# Side-chain replacements in a nanobody against BPUM_1117

The target is the putative phosphoesterase BPUM_1117 from Bacillus pumilus.

Target sequence: MKYGVVLFPSKKLQDIANSYRKRYDPNYALIPPHLTLRTPFELTDLEAAEVVSTLREYAKNASPITLRIKKFSSFAPVNNVIYMKVEPNEEIMALNERLYADPLEGTPEYAFVPHVTVAQKLSDDEHSDVLGTLKLRKIDHEETVDRFHLLYQLENGSWTVYETFILGEEG

Starting nanobody, numbered sequentially along the chain: ELQLVESGGGLVQAGGSLTVSCAASGFTSNVFRMGWSRQAPGKERELVAAIFSDGRTAYADTVKGRFTISRDNAKNTLYLQMNSLKPEDTAMYYCAAKVWRGRGRILGFEKYWGQGTQVTVSG

The two are predicted to dock like this:
């Protein structure tokens, strides 16, 4: 079964992202706007139990995560992906690092850039148009997220919550 | 230092039952989970049953419904009850532990193993 680790931003940030994702993100219907903390992986039931227990223990000792967003950015020319850039901080970077350690050891394909995707799989023309518009849009937002989620993928390709982890509390 | 000593292995006929035990000494409060791993000849060691610090248990698909892990905290002893044994269950069975190291951003595990106890299923 395929899993992934994400956090979900506030409704306000989700509405901003969805105002572009509806037209420009093929995954619009499959997963809500999110920040990916660990890229997808496969687990057996026994492995999933160990991952859940590990993340619960981590979460007890972690602090809530601040999302600070001051701009839209792009991964071009590597990928025609446009996103709200989340400023790195100690808490979010530490969680990402933990998620690539035992029992989820892996090598990230790219350096971790915290972000919320607003458009992806764009043609070059679409990318230029959307990015040009978003560069003119001011965004200056800060919020605190007190939880993250282990998701699993259903047969139809949509993602649903397997387990929620509350930061700074046993749980 | 945590030490693990297994016992109770032996020869049993297919369809039979066997319980293996693991005595733990030198215990630390940072135990994340205890479990049973097995290694058949020519195969990699695999975790087949686990019991976590919160009491939850989990099993490999190959043993679900047949094996039961339990713990007696008063005796510091871990058990694996094996029922409906198959020749494919023939392996060296190891008591295994993971122990948390560090806190906050410096989190990791130390892994501990016993010497193992042989389970042989004939038939």
């Amino acid at each position: 079964m395929k899993y992934g680790v994400v956090l979900f931003p506030s409704k306000k940030l989700q509405d901003i992202a969805n105002s572009y994702r509806k037209r420009y993100d093929p995954n619009y219907a499959l997963i809500p706007p999110h920040l990916t903390l660990r890229t997808p992986f496969e687990l057996t039931d026994l492995e999933a139990a160990e991952v859940v227990s590990t993340l619960r223990e981590y979460a007890k000792n972690a602090s809530p995560i601040t999302l600070r967003i001051k701009k839209f950015s792009s991964f071009a020319p590597v990928n025609n992906v446009i996103y709200m850039k989340v400023e790195p901080n100690e808490e979010i970077m530490a969680l990402n690092e933990r998620l690539y350690a035992d029992p989820l050891e892996g090598t990230p394909e790219y350096a971790f850039v915290p972000h919320v995707t607003v458009a992806q799989k764009l043609s070059d023309d679409e990318h230029s148009d959307v990015l040009g518009t978003l560069k003119l849009r001011k965004i200056d937002h800060e919020e605190t997220v007190d939880r993250f989620h282990l998701l699993y993928q259903l047969e139809n390709g949509s993602w649903t919550v397997y387990e929620t982890f509350i930061l700074g509390e046993e749980g | 230092e945590l030490q693990l000593v297994e016992s109770g292995g032996g020869l049993v006929q297919a369809g039979g039952s066997l319980t293996v035990s693991c005595a733990a000494s030198g215990f630390t409060s940072n135990v994340f989970r205890m479990g049973w791993s097995r290694q058949a000849p020519g195969k990699e060691r695999e975790l087949v049953a686990a019991i976590f610090s919160d009491g939850r248990t989990a099993y490999a698909d190959t043993v679900k419904g047949r094996f039961t892990i339990s713990r007696d905290n008063a005796k510091n002893t871990l058990y694996l009850q094996m029922n409906s044994l198959k020749p494919e269950d023939t392996a060296m069975y190891y008591c295994a532990a993971k122990v948390w190291r560090g806190r906050g951003r410096i989190l990791g595990f130390e892994k501990y193993w016993g010497q193992g106890t042989q389970v042989t299923v004939s038939g």

Every structure here is computed, and every verdict on binding comes from a predicted interface score rather than a measurement.

## Y59I

What happens when isoleucine replaces Y59 in the binder's CDR2? Predicted binding is far weaker. Y59 only grazes target L46, yet the variant cannot be placed reliably on the target. So slight a contact does not explain the loss, though the ring may support the nanobody's own structure. The starting design remains the current lead.

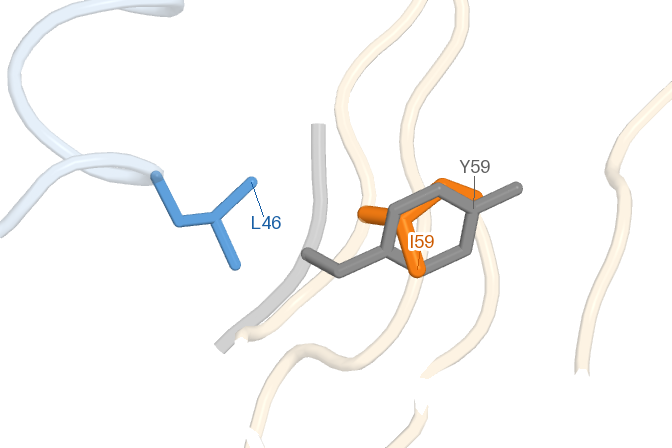
Y59I beside target L46, with the old side chain gray, the new one orange and target residues blue. The close-ups each come from a single predicted structure, whose polar contacts are dashed; the text counts only contacts that most of the models share.

## F32Q, R56S and F109S

How does the binder fare with glutamine at 32 in CDR1 and serines at 56 in CDR2 and 109 in CDR3? It is superior by the score and becomes the current lead.

Binder F32 lies against target E50, S53 and T54, whereas Q32 touches S53 and hydrogen-bonds to it. S109 trades phenylalanine's packing against target T54 and D102 for a hydrogen bond to D102. Binder S56 gives up a hydrogen bond to target S53 but removes a positive charge near target R56. Elsewhere, binder W100 gains contact with target S53, and binder R103 hydrogen-bonds to target N61. Polar side chains plausibly suit this polar surface, but no single replacement can take the credit.

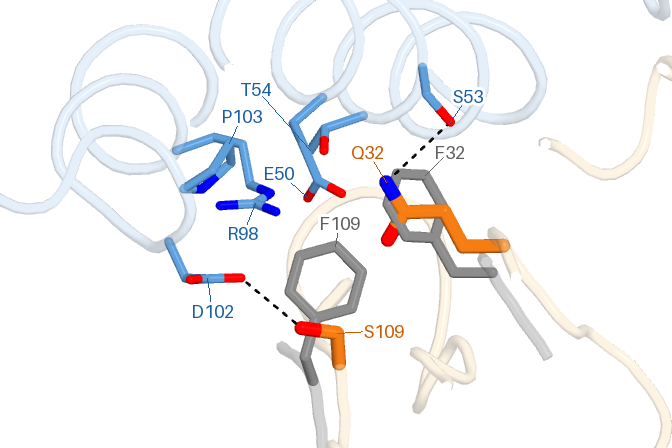
F32Q and F109S with target E50, S53, T54 and D102.

## A58L, G104L and L107Q

What follows from A58L in CDR2 together with G104L and L107Q in CDR3? Predicted binding is much weaker. In the current lead, A58 rests on target L46, G104 skims target Y58 and N61, and L107 lies against target E57 and Y58. The variant has no dependable pose. Added bulk at the small positions or lost hydrophobic packing at 107 could be responsible.

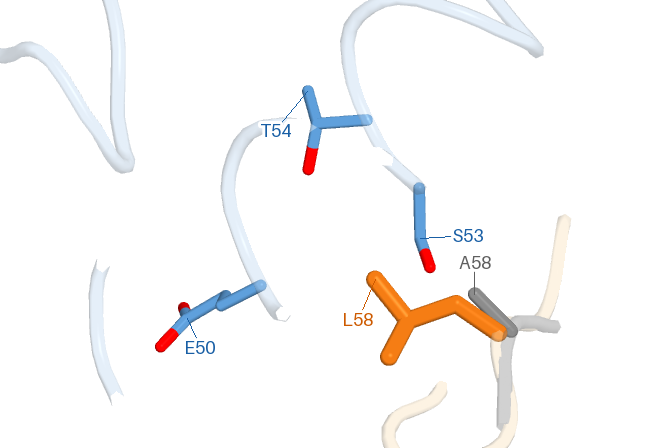
A58L with target E50, S53 and T54, the old binder overlaid on the new pose.

## Q32Y and S109K

How do tyrosine at binder position 32 and lysine at 109 compare with glutamine and serine? The pair is far inferior by the score. Binder Q32 and S109 hydrogen-bond to target S53 and D102, respectively, and without them the binding mode is uncertain. Lysine might seem a natural partner for aspartate, but one or both larger side chains may fit poorly here.

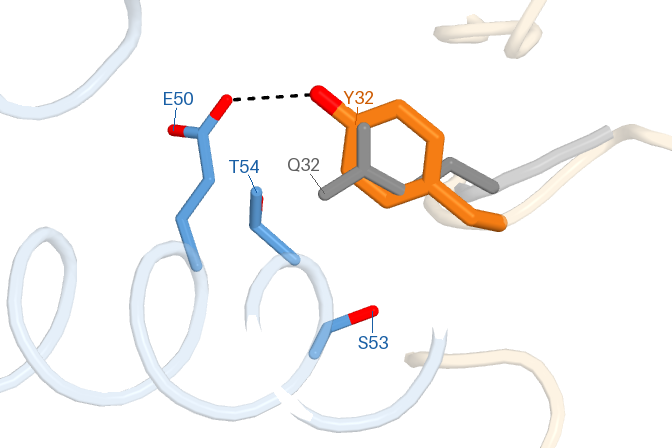
Q32Y near target E50, S53 and T54.

## S56R and W100F

What if arginine returns to binder position 56 while W100 in CDR3 becomes phenylalanine? Predicted binding is slightly stronger, and both replacements carry forward.

F100 keeps tryptophan's packing against target T54 and E57 but no longer reaches S53. Binder Q32 adds hydrogen bonds to target T54 and the E50 backbone, and binder R105 gains a salt bridge with target E97. The smaller ring may let its neighbors settle, offsetting the renewed positive charge near target R56, although this variant cannot separate the two effects.

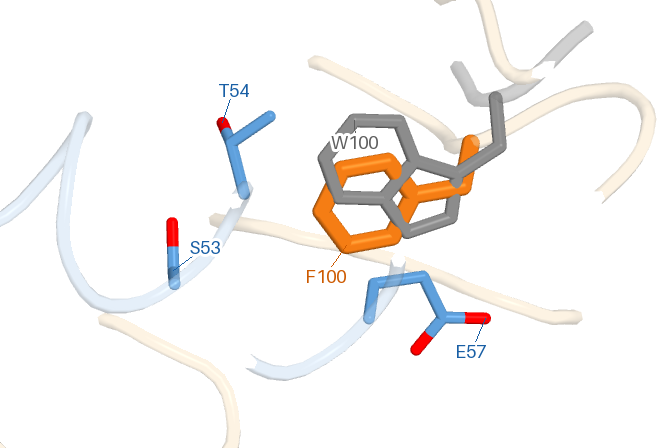
W100F against target S53, T54 and E57.

## A58I, F100T and R103Y

Where does the binder stand with A58I in CDR2 plus F100T and R103Y in CDR3? By the score, it is far inferior to the current lead. The replacements disturb alanine's contact with target L46, the ring on target T54 and E57, and arginine's hydrogen bond to target N61. No trustworthy pose emerges, and any of the three could contribute.

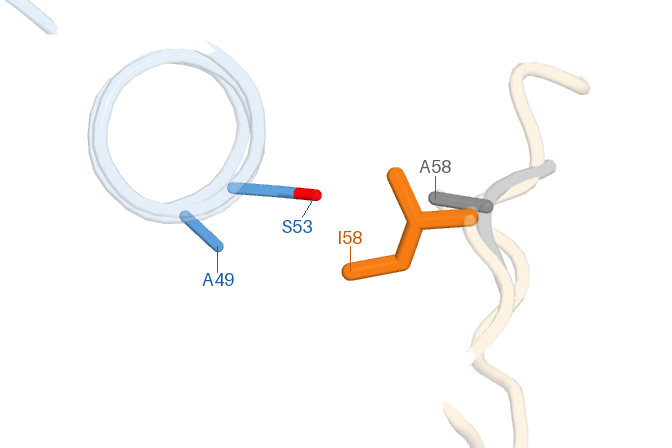
A58I with target A49 and S53, the old binder superimposed on the new pose.

## R56F, R105N and L107I

What comes of combining R56F in CDR2 with R105N and L107I in CDR3? Predicted binding is weaker, so the current lead stays.

Binder F56 removes a like-charge pairing and touches target A49. I107 retains leucine's contacts and adds target R98, while binder N30 gains a hydrogen bond to target E57. N105 still meets target A94, but exchanges the salt bridge with target E97 for a hydrogen bond to target Y58. Losing that charge pair may outweigh the added contacts.

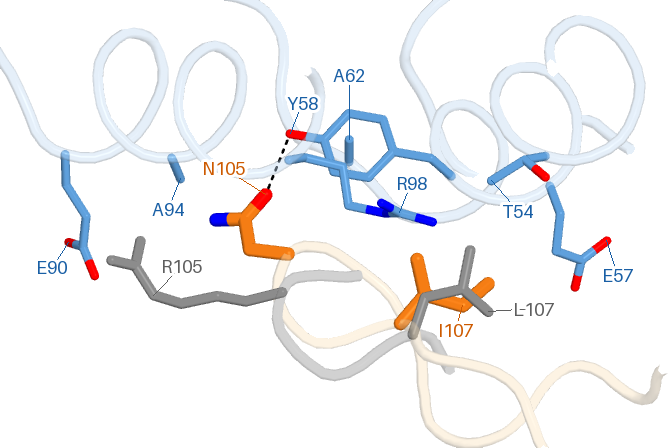
L107I and R105N among target E57, Y58, E90, A94 and R98.

## F52S

What is the effect of serine in place of F52 in the binder's CDR2? This single replacement makes predicted binding far weaker. The phenyl ring covers A49, E50 and S53 on a target helix, and with serine the binder finds no convincing placement. Serine is probably too small to supply that broad packing surface.

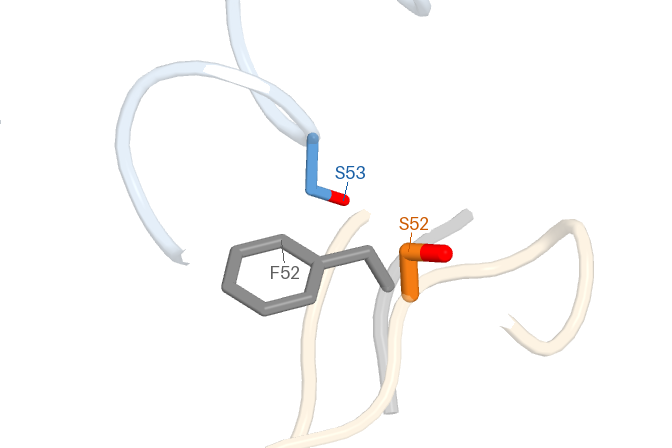
F52S with target S53, the old binder laid over the new pose.

## Q32H, R33Y and F100W

How do Q32H and R33Y in CDR1 perform alongside F100W in CDR3? The variant is inferior by the score and is set aside.

Binder H32 touches target E50 and keeps the hydrogen bond to S53, but lacks glutamine's bonds to T54 and the E50 backbone. Binder Y33 packs against target E50 where arginine forms a salt bridge. W100 meets the same target residues as phenylalanine, and binder R105 loses its bridge to target E97 while touching E90. The thinner hydrogen bonding at 32 is one plausible cause.

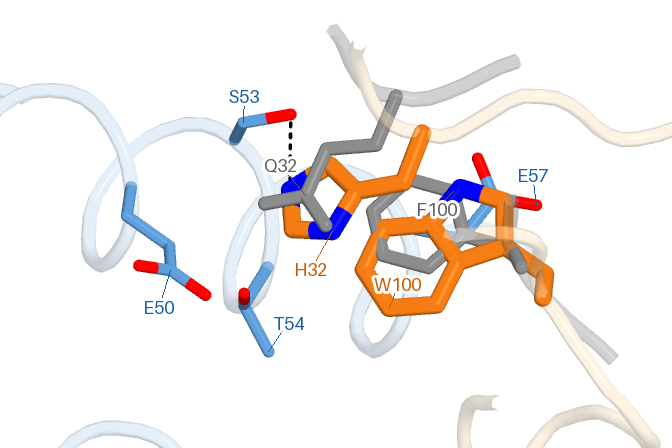
Q32H and F100W with target E50, S53, T54 and E57.

## F100W and G104R

What does pairing F100W with G104R in CDR3 do? Predicted binding is essentially unchanged, and the current lead is retained.

Where glycine hardly reaches the target, R104 lies against target N61, hydrogen-bonds to its backbone and forms a salt bridge with target E91. W100 adds contact with target S53, and binder R56 pairs with target E163. However, binder Q32 loses its bonds to target E50 and T54, and binder R103 stops packing against target N61. Gains and losses appear to cancel.

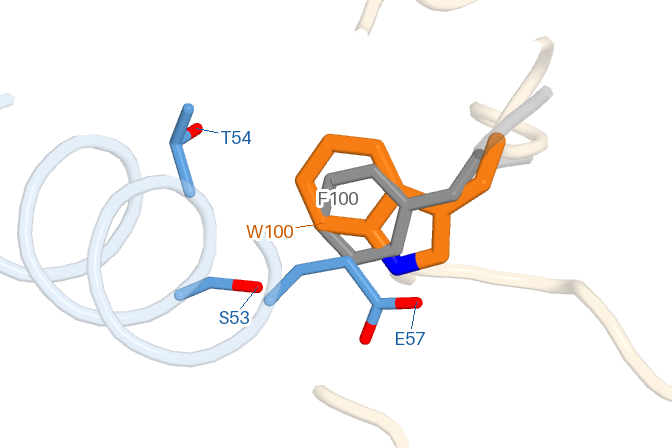
F100W beside target S53, T54 and E57.

## A58Y, K98R and G104I

How does the binder respond to A58Y in CDR2 with K98R and G104I in CDR3? Much weaker binding is predicted. In the current lead, K98 forms salt bridges with both target E50 and D102, while the variant has no reliable pose. Arginine preserves the charge but alters its shape and reach. That may matter, as may the extra bulk at binder positions 58 and 104.

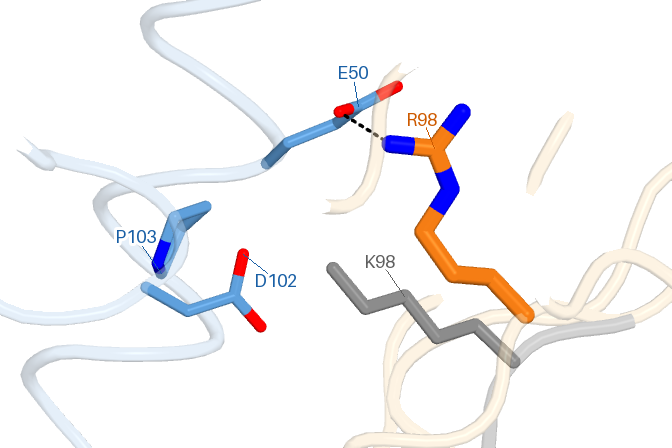
K98R with target E50, D102 and P103.

## K98Y and R103Y

What happens when tyrosines replace both K98 and R103 in the binder's CDR3? The result is far inferior by the score. Tyrosine cannot reproduce lysine's salt bridges to target E50 and D102, and the arginine that bonds to target N61 is also gone. The pose is uncertain, but removing positive charge from this acidic interface is a reasonable explanation.

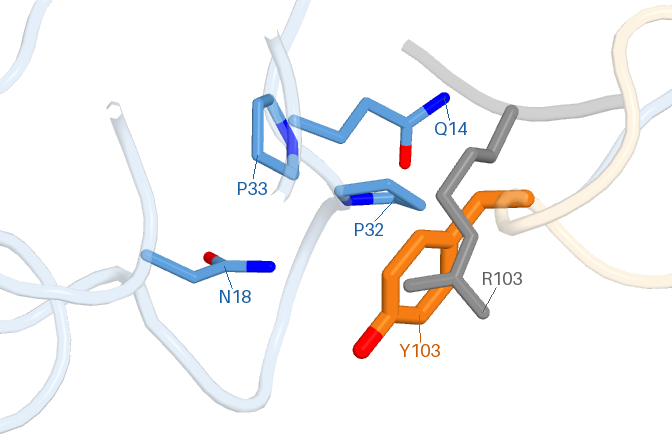
R103Y with target Q14, N18, P32 and P33, the old binder overlaid on the new pose.

## R56Y and A58F

How do aromatic rings at binder positions 56 and 58 in CDR2 fare? Predicted binding is far weaker. Tyrosine removes the like charge near target R56, yet the complex cannot be modelled with confidence. Because serine and phenylalanine at binder position 56 both permit a defined pose, suspicion falls on the ring replacing alanine next to target L46.

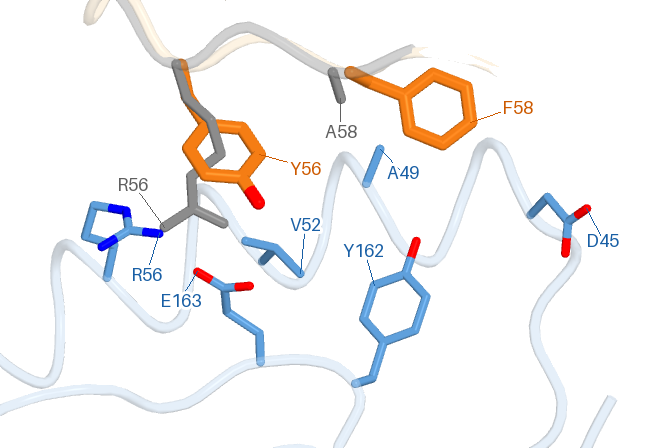
R56Y and A58F with target D45, A49, V52 and R56, the old binder superimposed on the new pose.

## R33Y

What does R33Y in CDR1 do on its own? Predicted binding is stronger, and this variant becomes the current lead. Tyrosine gives up arginine's salt bridge with target E50 and packs against that residue instead. Binder K98 already supplies the glutamate with a countercharge, so a ring may be more useful here than another cation. The earlier setback with Q32H and F100W therefore seems to come from those companions or from the combination.

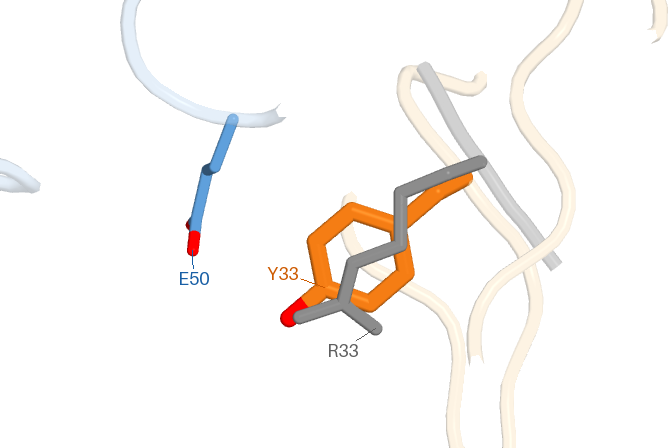
R33Y against target E50.

## F100W

How does tryptophan compare with phenylalanine at binder position 100 when nothing else changes? It is slightly inferior by the score, so F100 stays. Both rings cover target T54 and E57. Tryptophan also reaches target S53, and binder R105 gains packing and a salt bridge with target E91. These additions do not explain the small decline, and they show that more contacts need not mean a better prediction.

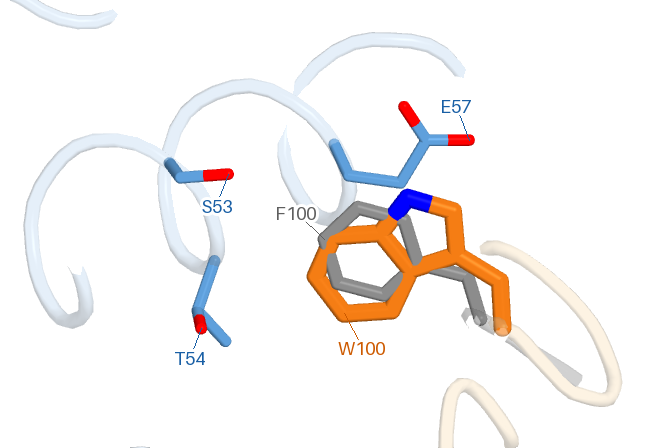
F100W with target S53, T54 and E57.

## A58Y

What results from tyrosine alone at position 58 in the binder's CDR2? Predicted binding is far weaker. Alanine's methyl group sits against target L46, and with tyrosine no dependable pose remains. This isolates a position where leucine, isoleucine and phenylalanine also accompany large losses. The simplest inference is that there is room only for a small side chain.

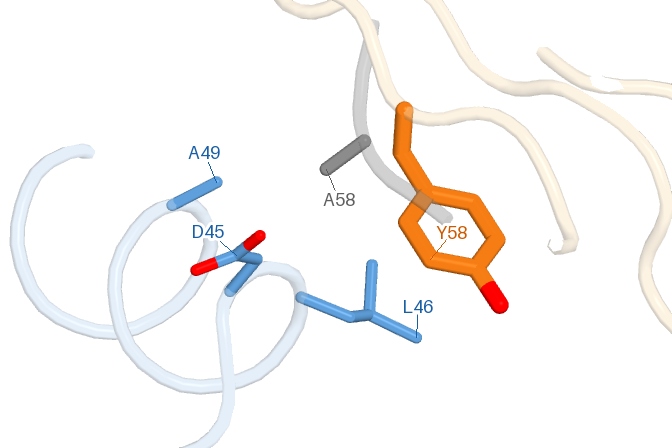
A58Y near target D45, L46 and A49.

## Q32K, G104W and L107W

What about lysine at 32 in CDR1 with tryptophans at 104 and 107 in CDR3? By the score, this variant is far inferior. Lysine cannot both donate and accept side-chain hydrogen bonds as glutamine can near target E50, S53 and T54. The tryptophans might also crowd target Y58. With no reliable placement for the binder, these possibilities cannot be separated.

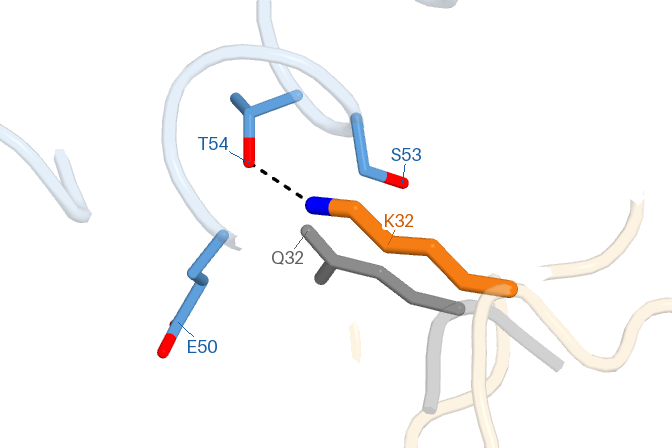
Q32K beside target E50, S53 and T54.

## F100K

How does lysine serve in place of F100 in the binder's CDR3? Predicted binding is much weaker. Phenylalanine lies across target T54 and E57, and although lysine could in principle pair with the glutamate, no convincing pose forms. Since tryptophan is nearly as good as phenylalanine, this site seems to favor a flat ring over a complementary charge.

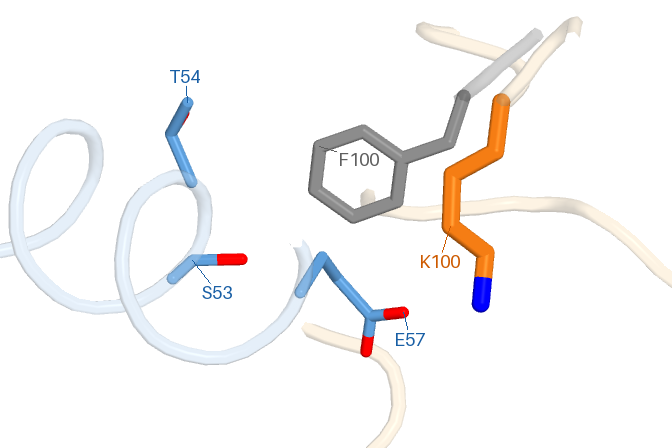
F100K with target S53, T54 and E57.

## The final design and what the target favors

The best design overall is the lead established by R33Y. It differs from the start by F32Q, R33Y, W100F and F109S, is far superior by the score, and has a confidently predicted interface.

Final sequence: ELQLVESGGGLVQAGGSLTVSCAASGFTSNVQYMGWSRQAPGKERELVAAIFSDGRTAYADTVKGRFTISRDNAKNTLYLQMNSLKPEDTAMYYCAAKVFRGRGRILGSEKYWGQGTQVTVSG

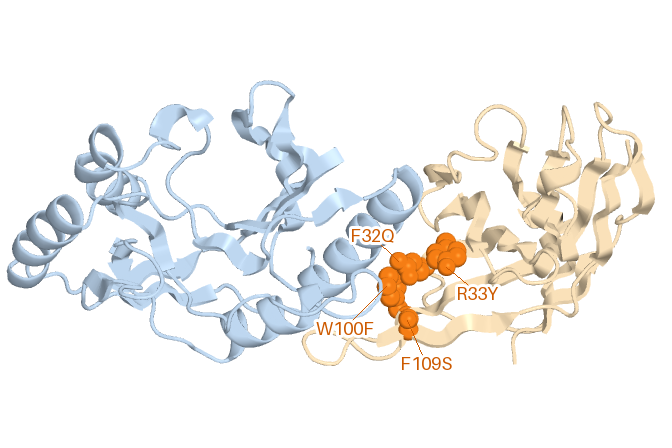
The whole final complex, with the target pale blue, the binder pale orange and side chains that differ from the start as orange spheres.

The predictions favor aromatic packing along the target helix that runs from D45 to N61. Binder F52 covers target A49, E50 and S53, binder Y33 rests on target E50, and binder F100 lies on target T54 and E57. Binder L47 and the small A58 meet target L46, while binder L107 meets target E57 and Y58.

Around these, the predictions favor neutral hydrogen-bonding side chains: binder Q32 for target S53, T54 and the E50 backbone, and binder S109 for target D102. Charged residues complete the interface, with binder K98 bridging target E50 and D102, binder R103 bonding to target N61, and binder D54, K64 and R105 pairing with target R56, D45 and E90, respectively. None of these polar or charged positions is tested alone, so their individual weight is less certain.

The predictions argue most clearly against enlarging binder A58, removing the ring at 52 or 100, and replacing Y59 with isoleucine. They also caution against choosing a positive side chain merely because an acidic residue is near: at binder positions 33 and 100, a ring gives stronger predicted binding.